Mutating a minibinder against a YopX family protein

The target, a YopX family protein from Acidaminococcus fermentans: MTRREILFRGYCPDEKRWVYGYYLKHKGCPEDGIEGCEAIGEPQKDLWFDWKEIDPLTLGQYSGFEDRYGAPLYDGDVVWVLDVLDKKRKREGTIRYLEKMGGWVVELKKPTSAEINVHAGTPELRHYVRRCEKAYDVLKERTIYDDYIRRWTMEEVAN

The starting binder, 65 residues long: GYTKKERKKQLVFNSLVIIENLAQAGEDLDDEELMNEVVAQISKHMPEVPREELVKAYEIAKKML

Predicted complex (target, then binder):
């Protein structure tokens, strides 16, 4: 049985790109000029890693699920799912890990009245969700951080 | 290539990974043996870096454990 990989994604501002791999958070060694940082090590040959500092706000863990086309889904990915009752209707949601549910879910953006009624007695679950049991009819669109990153980059260039 | 500051971080972070990998493999190395093995592995990937720079990065990595 294959163990689930512990992989991460983060945005590297210095290179203006997303990086994928193993996560390192360290307080650094200030007396030797190593500041504390969060970084992702992109795997290279022979267990060597190319470490890139990331914006911690963009950090997302790999969910262990993939979209319809095999694209890995990370915490914060915005996806489309097909409606259960109307397969022509797409529902927008965000990939999340919910600690109270102990699992990965798609948090739906605009829940129906029926979905609202199912969660009415549990305030901490009012984010309307479907568990990620199988990423078969999910299509990755973007991350919730793409607009944030785009604005940040524009401010660096314009100013 | 890496800038000087970037190279230092790469050496330190990869030293940390090698140290942890050797510990997980059950290697029973004293401090000098561990340093020499870490330096040797990094030197294979970056033979142009002077040994004293590799040793310094190893020492920084040890302080961060």
């Amino acid at each position: 049985m294959t163990r689930r990989e512990i992989l991460f994604r983060g945005y590297c501002p210095d290179e203006k790109r997303w990086v994928y791999g193993y996560y390192l958070k360290h307080k650094g060694c200030p007396e030797d000029g190593i500041e504390g940082c969060e970084a992702i090590g992109e795997p290279q040959k022979d267990l060597w890693f190319d470490w890139k500092e990331i914006d911690p706000l963009t950090l997302g863990q790999y969910s262990g699920f993939e979209d319809r086309y095999g694209a890995p889904l990370y915490d914060g990915d915005v996806v489309w799912v097909l409606d259960v009752l109307d397969k022509k209707r797409k529902r927008e949601g965000t990939i999340r890990y919910l600690e109270k549910m102990g699992g990965w879910v798609v948090e739906l953006k605009k829940p129906t009245s029926a979905e609202i009624n199912v969660h009415a007695g549990t305030p901490e679950l009012r984010h309307y969700v479907r568990r990620c049991e199988k990423a078969y009819d999910v299509l990755k669109e973007r991350t919730i951080y793409d607009d944030y990153i785009r604005r940040w980059t524009m401010e660096e260039v314009a100013n | 290539g890496y800038t000087k500051k970037e190279r230092k971080k790469q050496l330190v972070f990869n030293s940390l990974v090698i140290i942890e990998n050797l510990a997980q493999a059950g290697e029973d190395l004293d401090d000098e043996e561990l340093m020499n093995e870490v330096v040797a592995q990094i030197s294979k990937h970056m033979p142009e870096v002077p040994r004293e720079e590799l040793v310094k990065a190893y020492e920084i990595a040890k302080k961060m454990l």

The site on the target included strand residues Leu24, His26 and Trp48 to Trp51, along with loop residues such as Cys29, Asp32 and Ile34. All structures were computed, and effects on binding were judged from those models rather than measured. Each step was compared with the reference, the best design so far, which began as the starting binder. Mutations always refer to the binder.

The first step was His45Arg, in helix 2, where histidine lay against the target's Trp48. The mutation was predicted to leave binding about unchanged, so the reference stayed. Arginine also rested on Trp48, suggesting that either flat side chain could cover the ring.

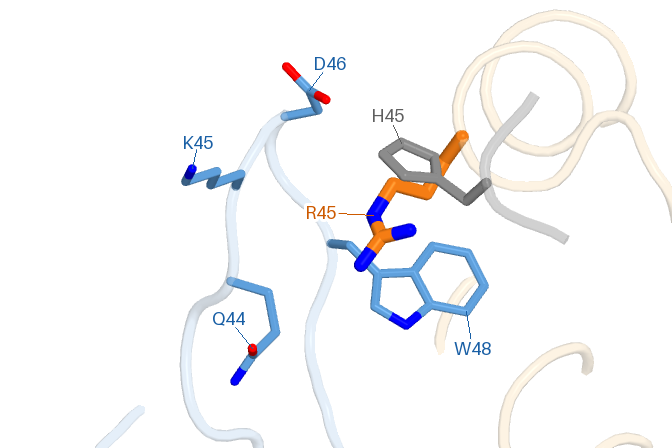
His45Arg near the target's Lys45, Asp46 and Trp48, with the old side chain gray, the new one orange and target residues blue. Dashes in these pictures mark polar contacts in a single prediction; a bond that most other predictions lack is treated as absent in the text.

Next came Gln10Ala with Ile42Val. In helix 1, Gln10 had touched the target's Trp51 and hydrogen-bonded to its backbone; in helix 2, Ile42 had leaned on Trp48. Together, the mutations impaired predicted binding and were dropped. Valine still reached Trp48, but alanine merely grazed it and lost Trp51. The missing hydrogen bond was one plausible cost.

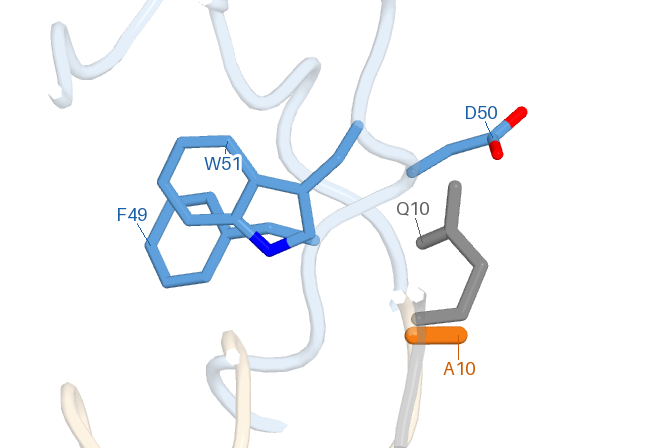
Gln10Ala beside the target's Phe49, Asp50 and Trp51.

Gln10Ala was then paired with His45Gly, removing side chains that met the target's Trp51 and Trp48, respectively. In the model this seemed to hurt badly, and the pair was discarded. No reliable binding arrangement emerged. Uncovering both tryptophans may have been too costly, and glycine also tends to destabilize helices.

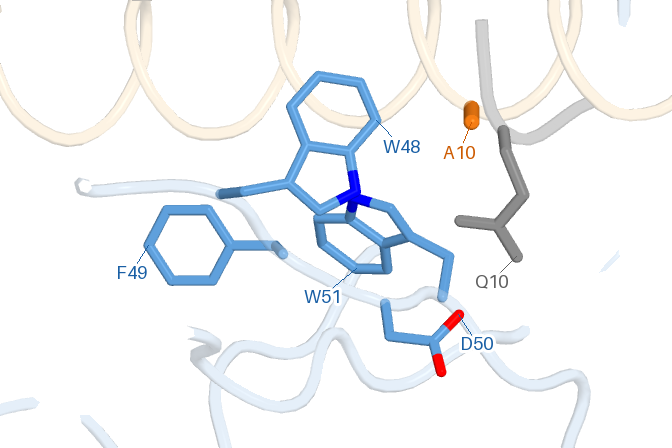
Gln10Ala with the target's Trp48 to Trp51.

The fourth step combined Lys8Leu and Gln10Glu in helix 1. Lys8 had touched the target's Ile34 and hydrogen-bonded to the Asp32 backbone, while Gln10 held Trp51. The pair was predicted to make a much poorer binder and was set aside. The binder's placement became uncertain. Glutamate lacks glutamine's hydrogen-bond donor and might be repelled by the target's Asp50, though neither mutation was isolated.

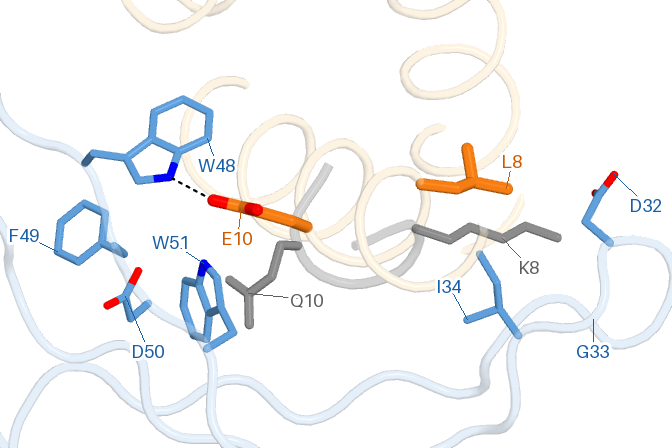
Gln10Glu and Lys8Leu near the target's Asp32, Ile34, Asp50 and Trp51.

Gln10Asn and Asn14Leu followed. Beside the Gln10 contact with the target's Trp51, Asn14 had rested on Trp48 and hydrogen-bonded to the Phe49 backbone. These mutations greatly impaired modelled binding and were not kept. The binder shifted: Asn10 bonded to the backbone of Leu47 and Phe49, Leu14 lay against those residues, and the binder's Lys9 lost its salt bridge to Glu53. The original amides probably helped align the helix along the strand.

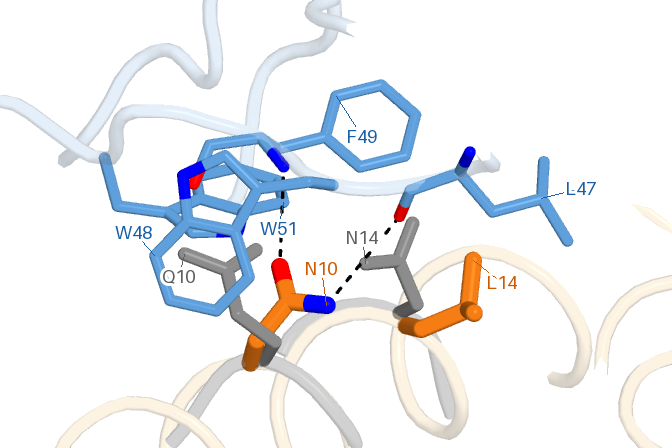
Gln10Asn and Asn14Leu near the target's Leu47, Trp48, Phe49 and Trp51, with the old binder overlaid on the new pose.

The sixth step made Asn14Tyr and His45Met, replacing two residues that touched the target's Trp48, with Asn14 also bonded to Phe49. The change seemed to hurt predicted binding, leaving the reference in place. Tyrosine kept the Phe49 bond and added one to Trp48, and methionine reached Leu47, but the binder's Ile42 lost Trp48. Extra bulk may have crowded the ring.

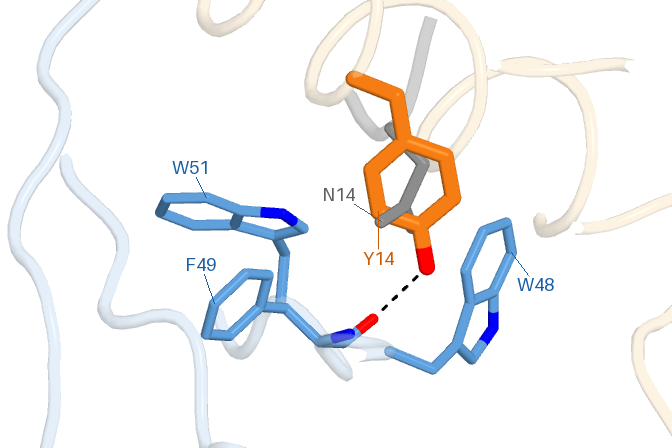
Asn14Tyr among the target's Trp48, Phe49 and Trp51.

Gln10Val with Asn14Ala replaced the amides bonded to the target's backbone at Trp51 and Phe49. The result was predicted to be a far poorer binder and was dropped. The model found no dependable placement, plausibly because neither new side chain could hydrogen-bond to the strand.

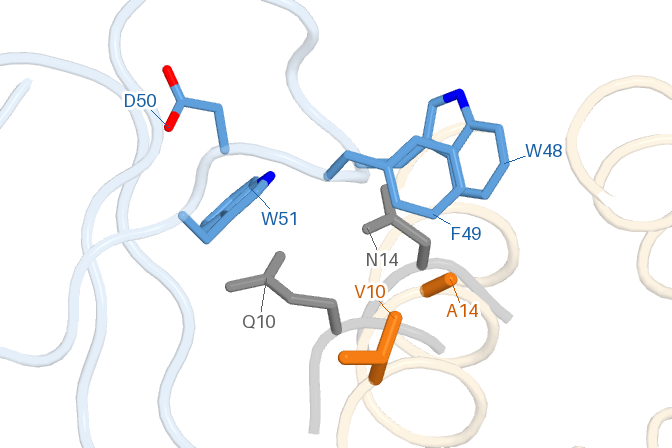
Asn14Ala and Gln10Val along the target's Trp48 to Trp51.

Ile42Met changed a helix 2 residue that leaned on the target's Trp48. Introduced alone, it improved predicted binding and became the reference. Methionine kept that contact, while the binder's Val17 and Asn21 reached Leu47 and its His45 bonded to the backbone of the target's Lys45. A flexible, unbranched side chain probably let the neighbouring surfaces settle together.

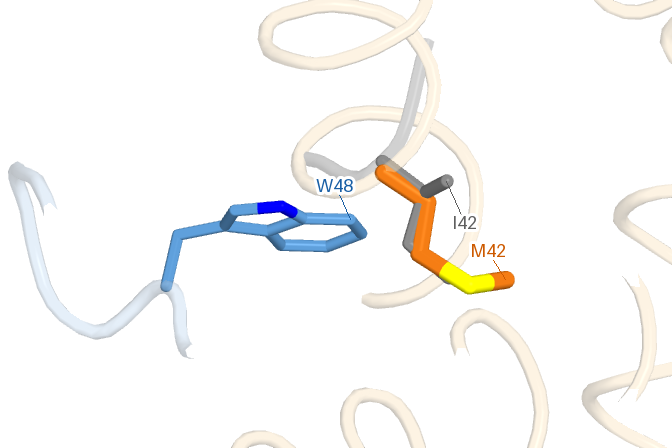
Ile42Met beside the target's Trp48.

With Met42 in place, the ninth step combined Gln10Ala and Ile60Met. Gln10 had held the target's Trp51, and Ile60, in helix 3, had rested on Cys29 and Asp32. This seemed to hurt modelled binding severely and was not kept. No trustworthy arrangement was found, perhaps because separate parts of the interface were disturbed at once.

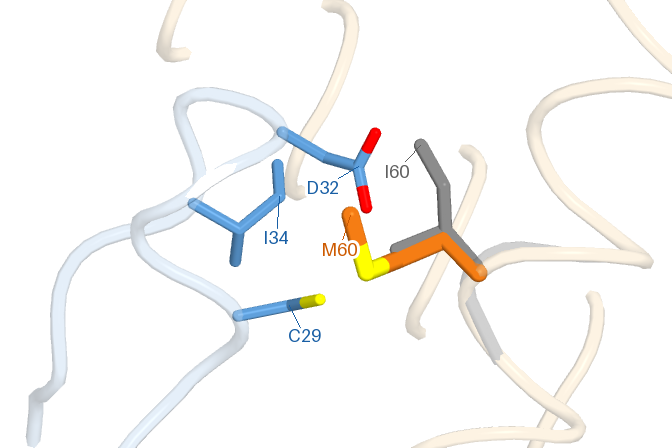
Ile60Met near the target's Cys29, Asp32 and Ile34, with the variant overlaid on the earlier design's pose.

Leu16Glu altered a helix 1 residue that only brushed the target's His26. It was predicted to leave a much poorer binder and was discarded. The binder sat differently, with glutamate making no stable target contact. A charge may have disrupted a hydrophobic spot that supported the binding surface.

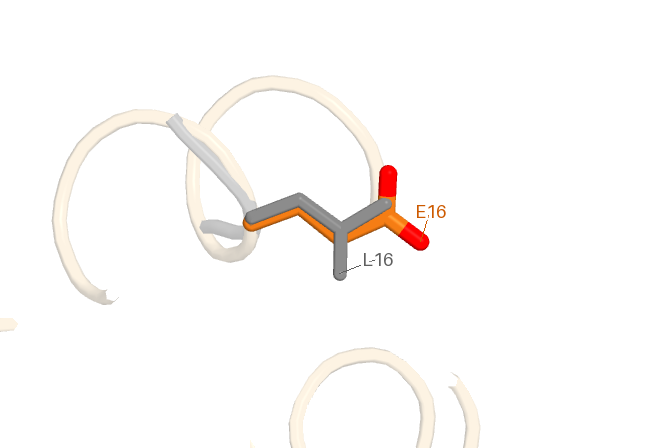
Leu16Glu with the old binder overlaid on the new pose and no target residue close enough to draw.

Leu16Phe put a ring in place of the same leucine at the edge of the target's His26. It impaired predicted binding, and leucine stayed. Phenylalanine reached Leu24, but the binder's Val17 lost Leu47 and Phe49, and its Lys8 lost Ile34. The larger group probably nudged the helix out of its seat.

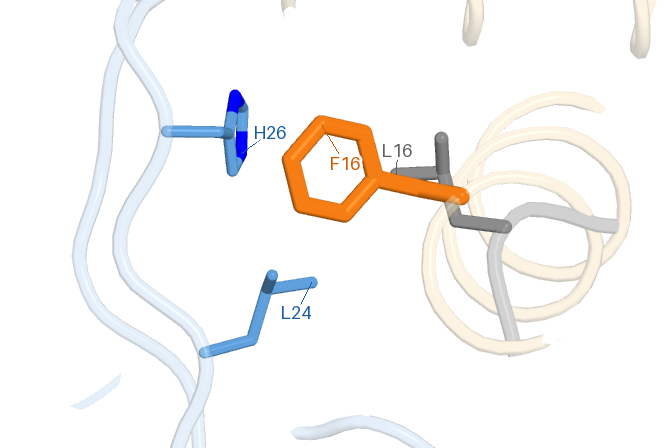
Leu16Phe beside the target's Leu24 and His26.

Leu16Ala instead shortened that leucine near the target's His26. The change seemed to hurt predicted binding greatly and was dropped. Alanine made no lasting contact, and the binder's Val17 and Asn21 lost Leu47. Together, these substitutions suggested that the position needed a hydrophobic group of about leucine's size.

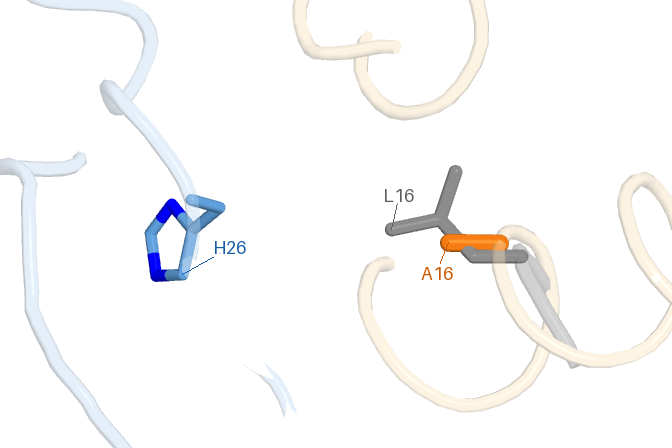
Leu16Ala near the target's His26.

The thirteenth step, Ile60Lys, replaced the isoleucine lying on the target's Cys29 and Asp32. It was predicted to give a far poorer binder and was not kept. Lysine moved onto Ile34 and formed no salt bridge with the acidic loop, while the binder's Lys8 lost its hold there. Fit apparently mattered more than opposite charge.

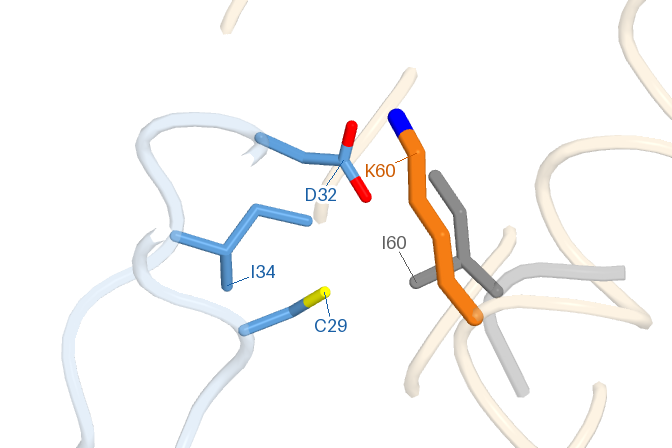
Ile60Lys by the target's Cys29, Asp32 and Ile34.

Ile60Met was then tried alone at that contact with the target's Cys29 and Asp32. It sharply impaired modelled binding, so isoleucine remained. Methionine kept only Asp32, and the backbone of the binder's Met64 lost its hydrogen bond to His26. Hydrophobicity was evidently not enough; the loop probably suited isoleucine's compact, branched shape.

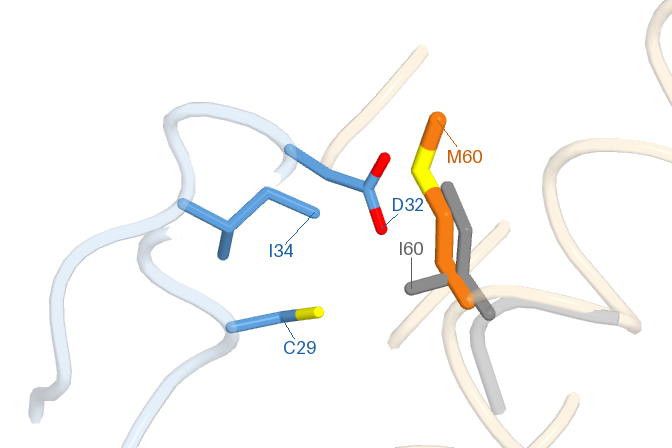
Ile60Met by the target's Cys29, Asp32 and Ile34.

Leu11Tyr changed a helix 1 residue resting on the target's Trp48. In the prediction it seemed to hurt badly, and it was set aside. Tyrosine hardly reached Trp48, the binder's Lys8 lost Asp32 and Ile34, and its Val17 lost Leu47. The ring was probably too bulky for the space.

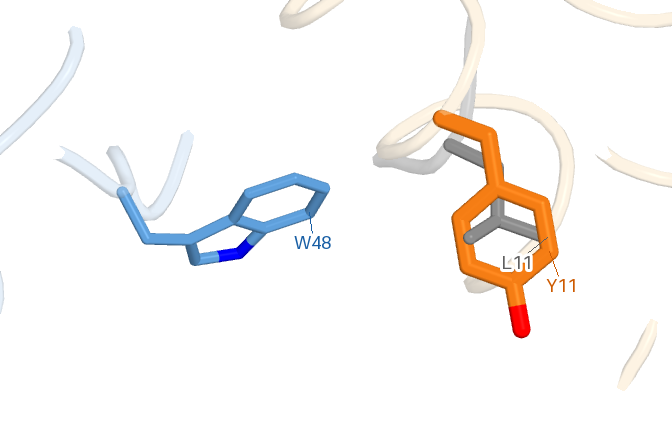
Leu11Tyr beside the target's Trp48.

The sixteenth step joined Lys8Leu with Phe13Ala in helix 1. Lys8 had contacted the target's Asp32 backbone and Ile34, while Phe13 lay against Leu24, Cys37 and Trp51. The pair was predicted to make a better binder and became the reference. Leucine kept only Ile34, and alanine only Trp51, so the contacts did not explain the gain. Removing the ring may have relieved crowding, but neither mutation was tested alone.

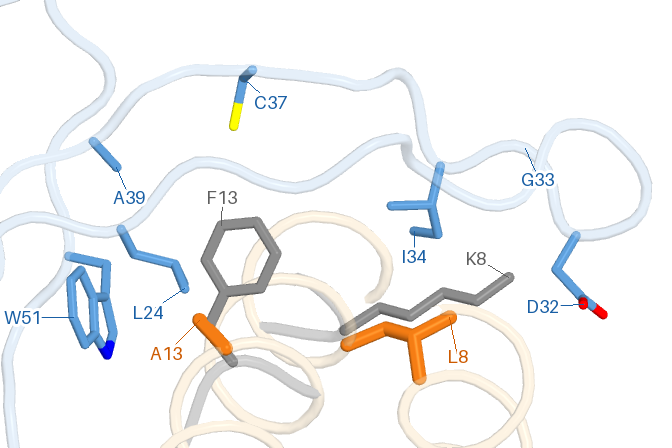
Phe13Ala and Lys8Leu near the target's Leu24, Asp32, Ile34, Cys37 and Trp51.

Leu8Val shortened the new leucine resting on the target's Ile34. It had little effect on predicted binding, and the reference kept leucine. Valine scarcely touched Ile34, suggesting that close packing there was not essential.

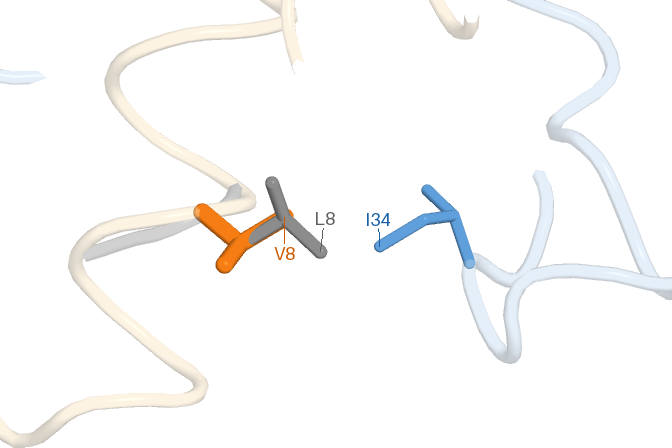
Leu8Val beside the target's Ile34.

The best design carried Lys8Leu, Phe13Ala and Ile42Met. It had a confidently modelled interface and was predicted to bind far better than the starting binder.

Its sequence was: GYTKKERLKQLVANSLVIIENLAQAGEDLDDEELMNEVVAQMSKHMPEVPREELVKAYEIAKKML

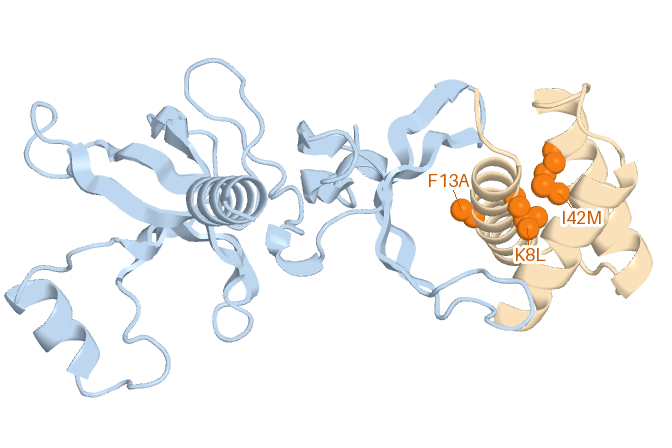
The final complex, with the target pale blue, the binder pale orange and side chains that differ from the start as orange spheres.

Overall, the predictions favored a binder that hydrogen-bonded to the target's strand and fitted snugly around its aromatic rings. Binder Gln10 and Asn14 supplied amides for the backbone of Trp51 and Phe49; every variant replacing either fared worse, though always alongside another mutation. The target's Trp48 was best covered by Leu11, flexible Met42, and histidine or arginine at binder position 45.

Elsewhere, the models favored medium-sized, hydrophobic Leu16 beside the target's Leu24 and His26, and branched Ile60 against Cys29 and Asp32. A small residue at binder position 13 did well with leucine or valine at position 8. Salt bridges from the binder's Lys9 and Lys63 to Glu53 and Asp32 were present in the best design but were not tested directly. The predictions argued against bulky rings at binder positions 11 and 16, glutamate or alanine at 16, and long, flexible or charged side chains at 60.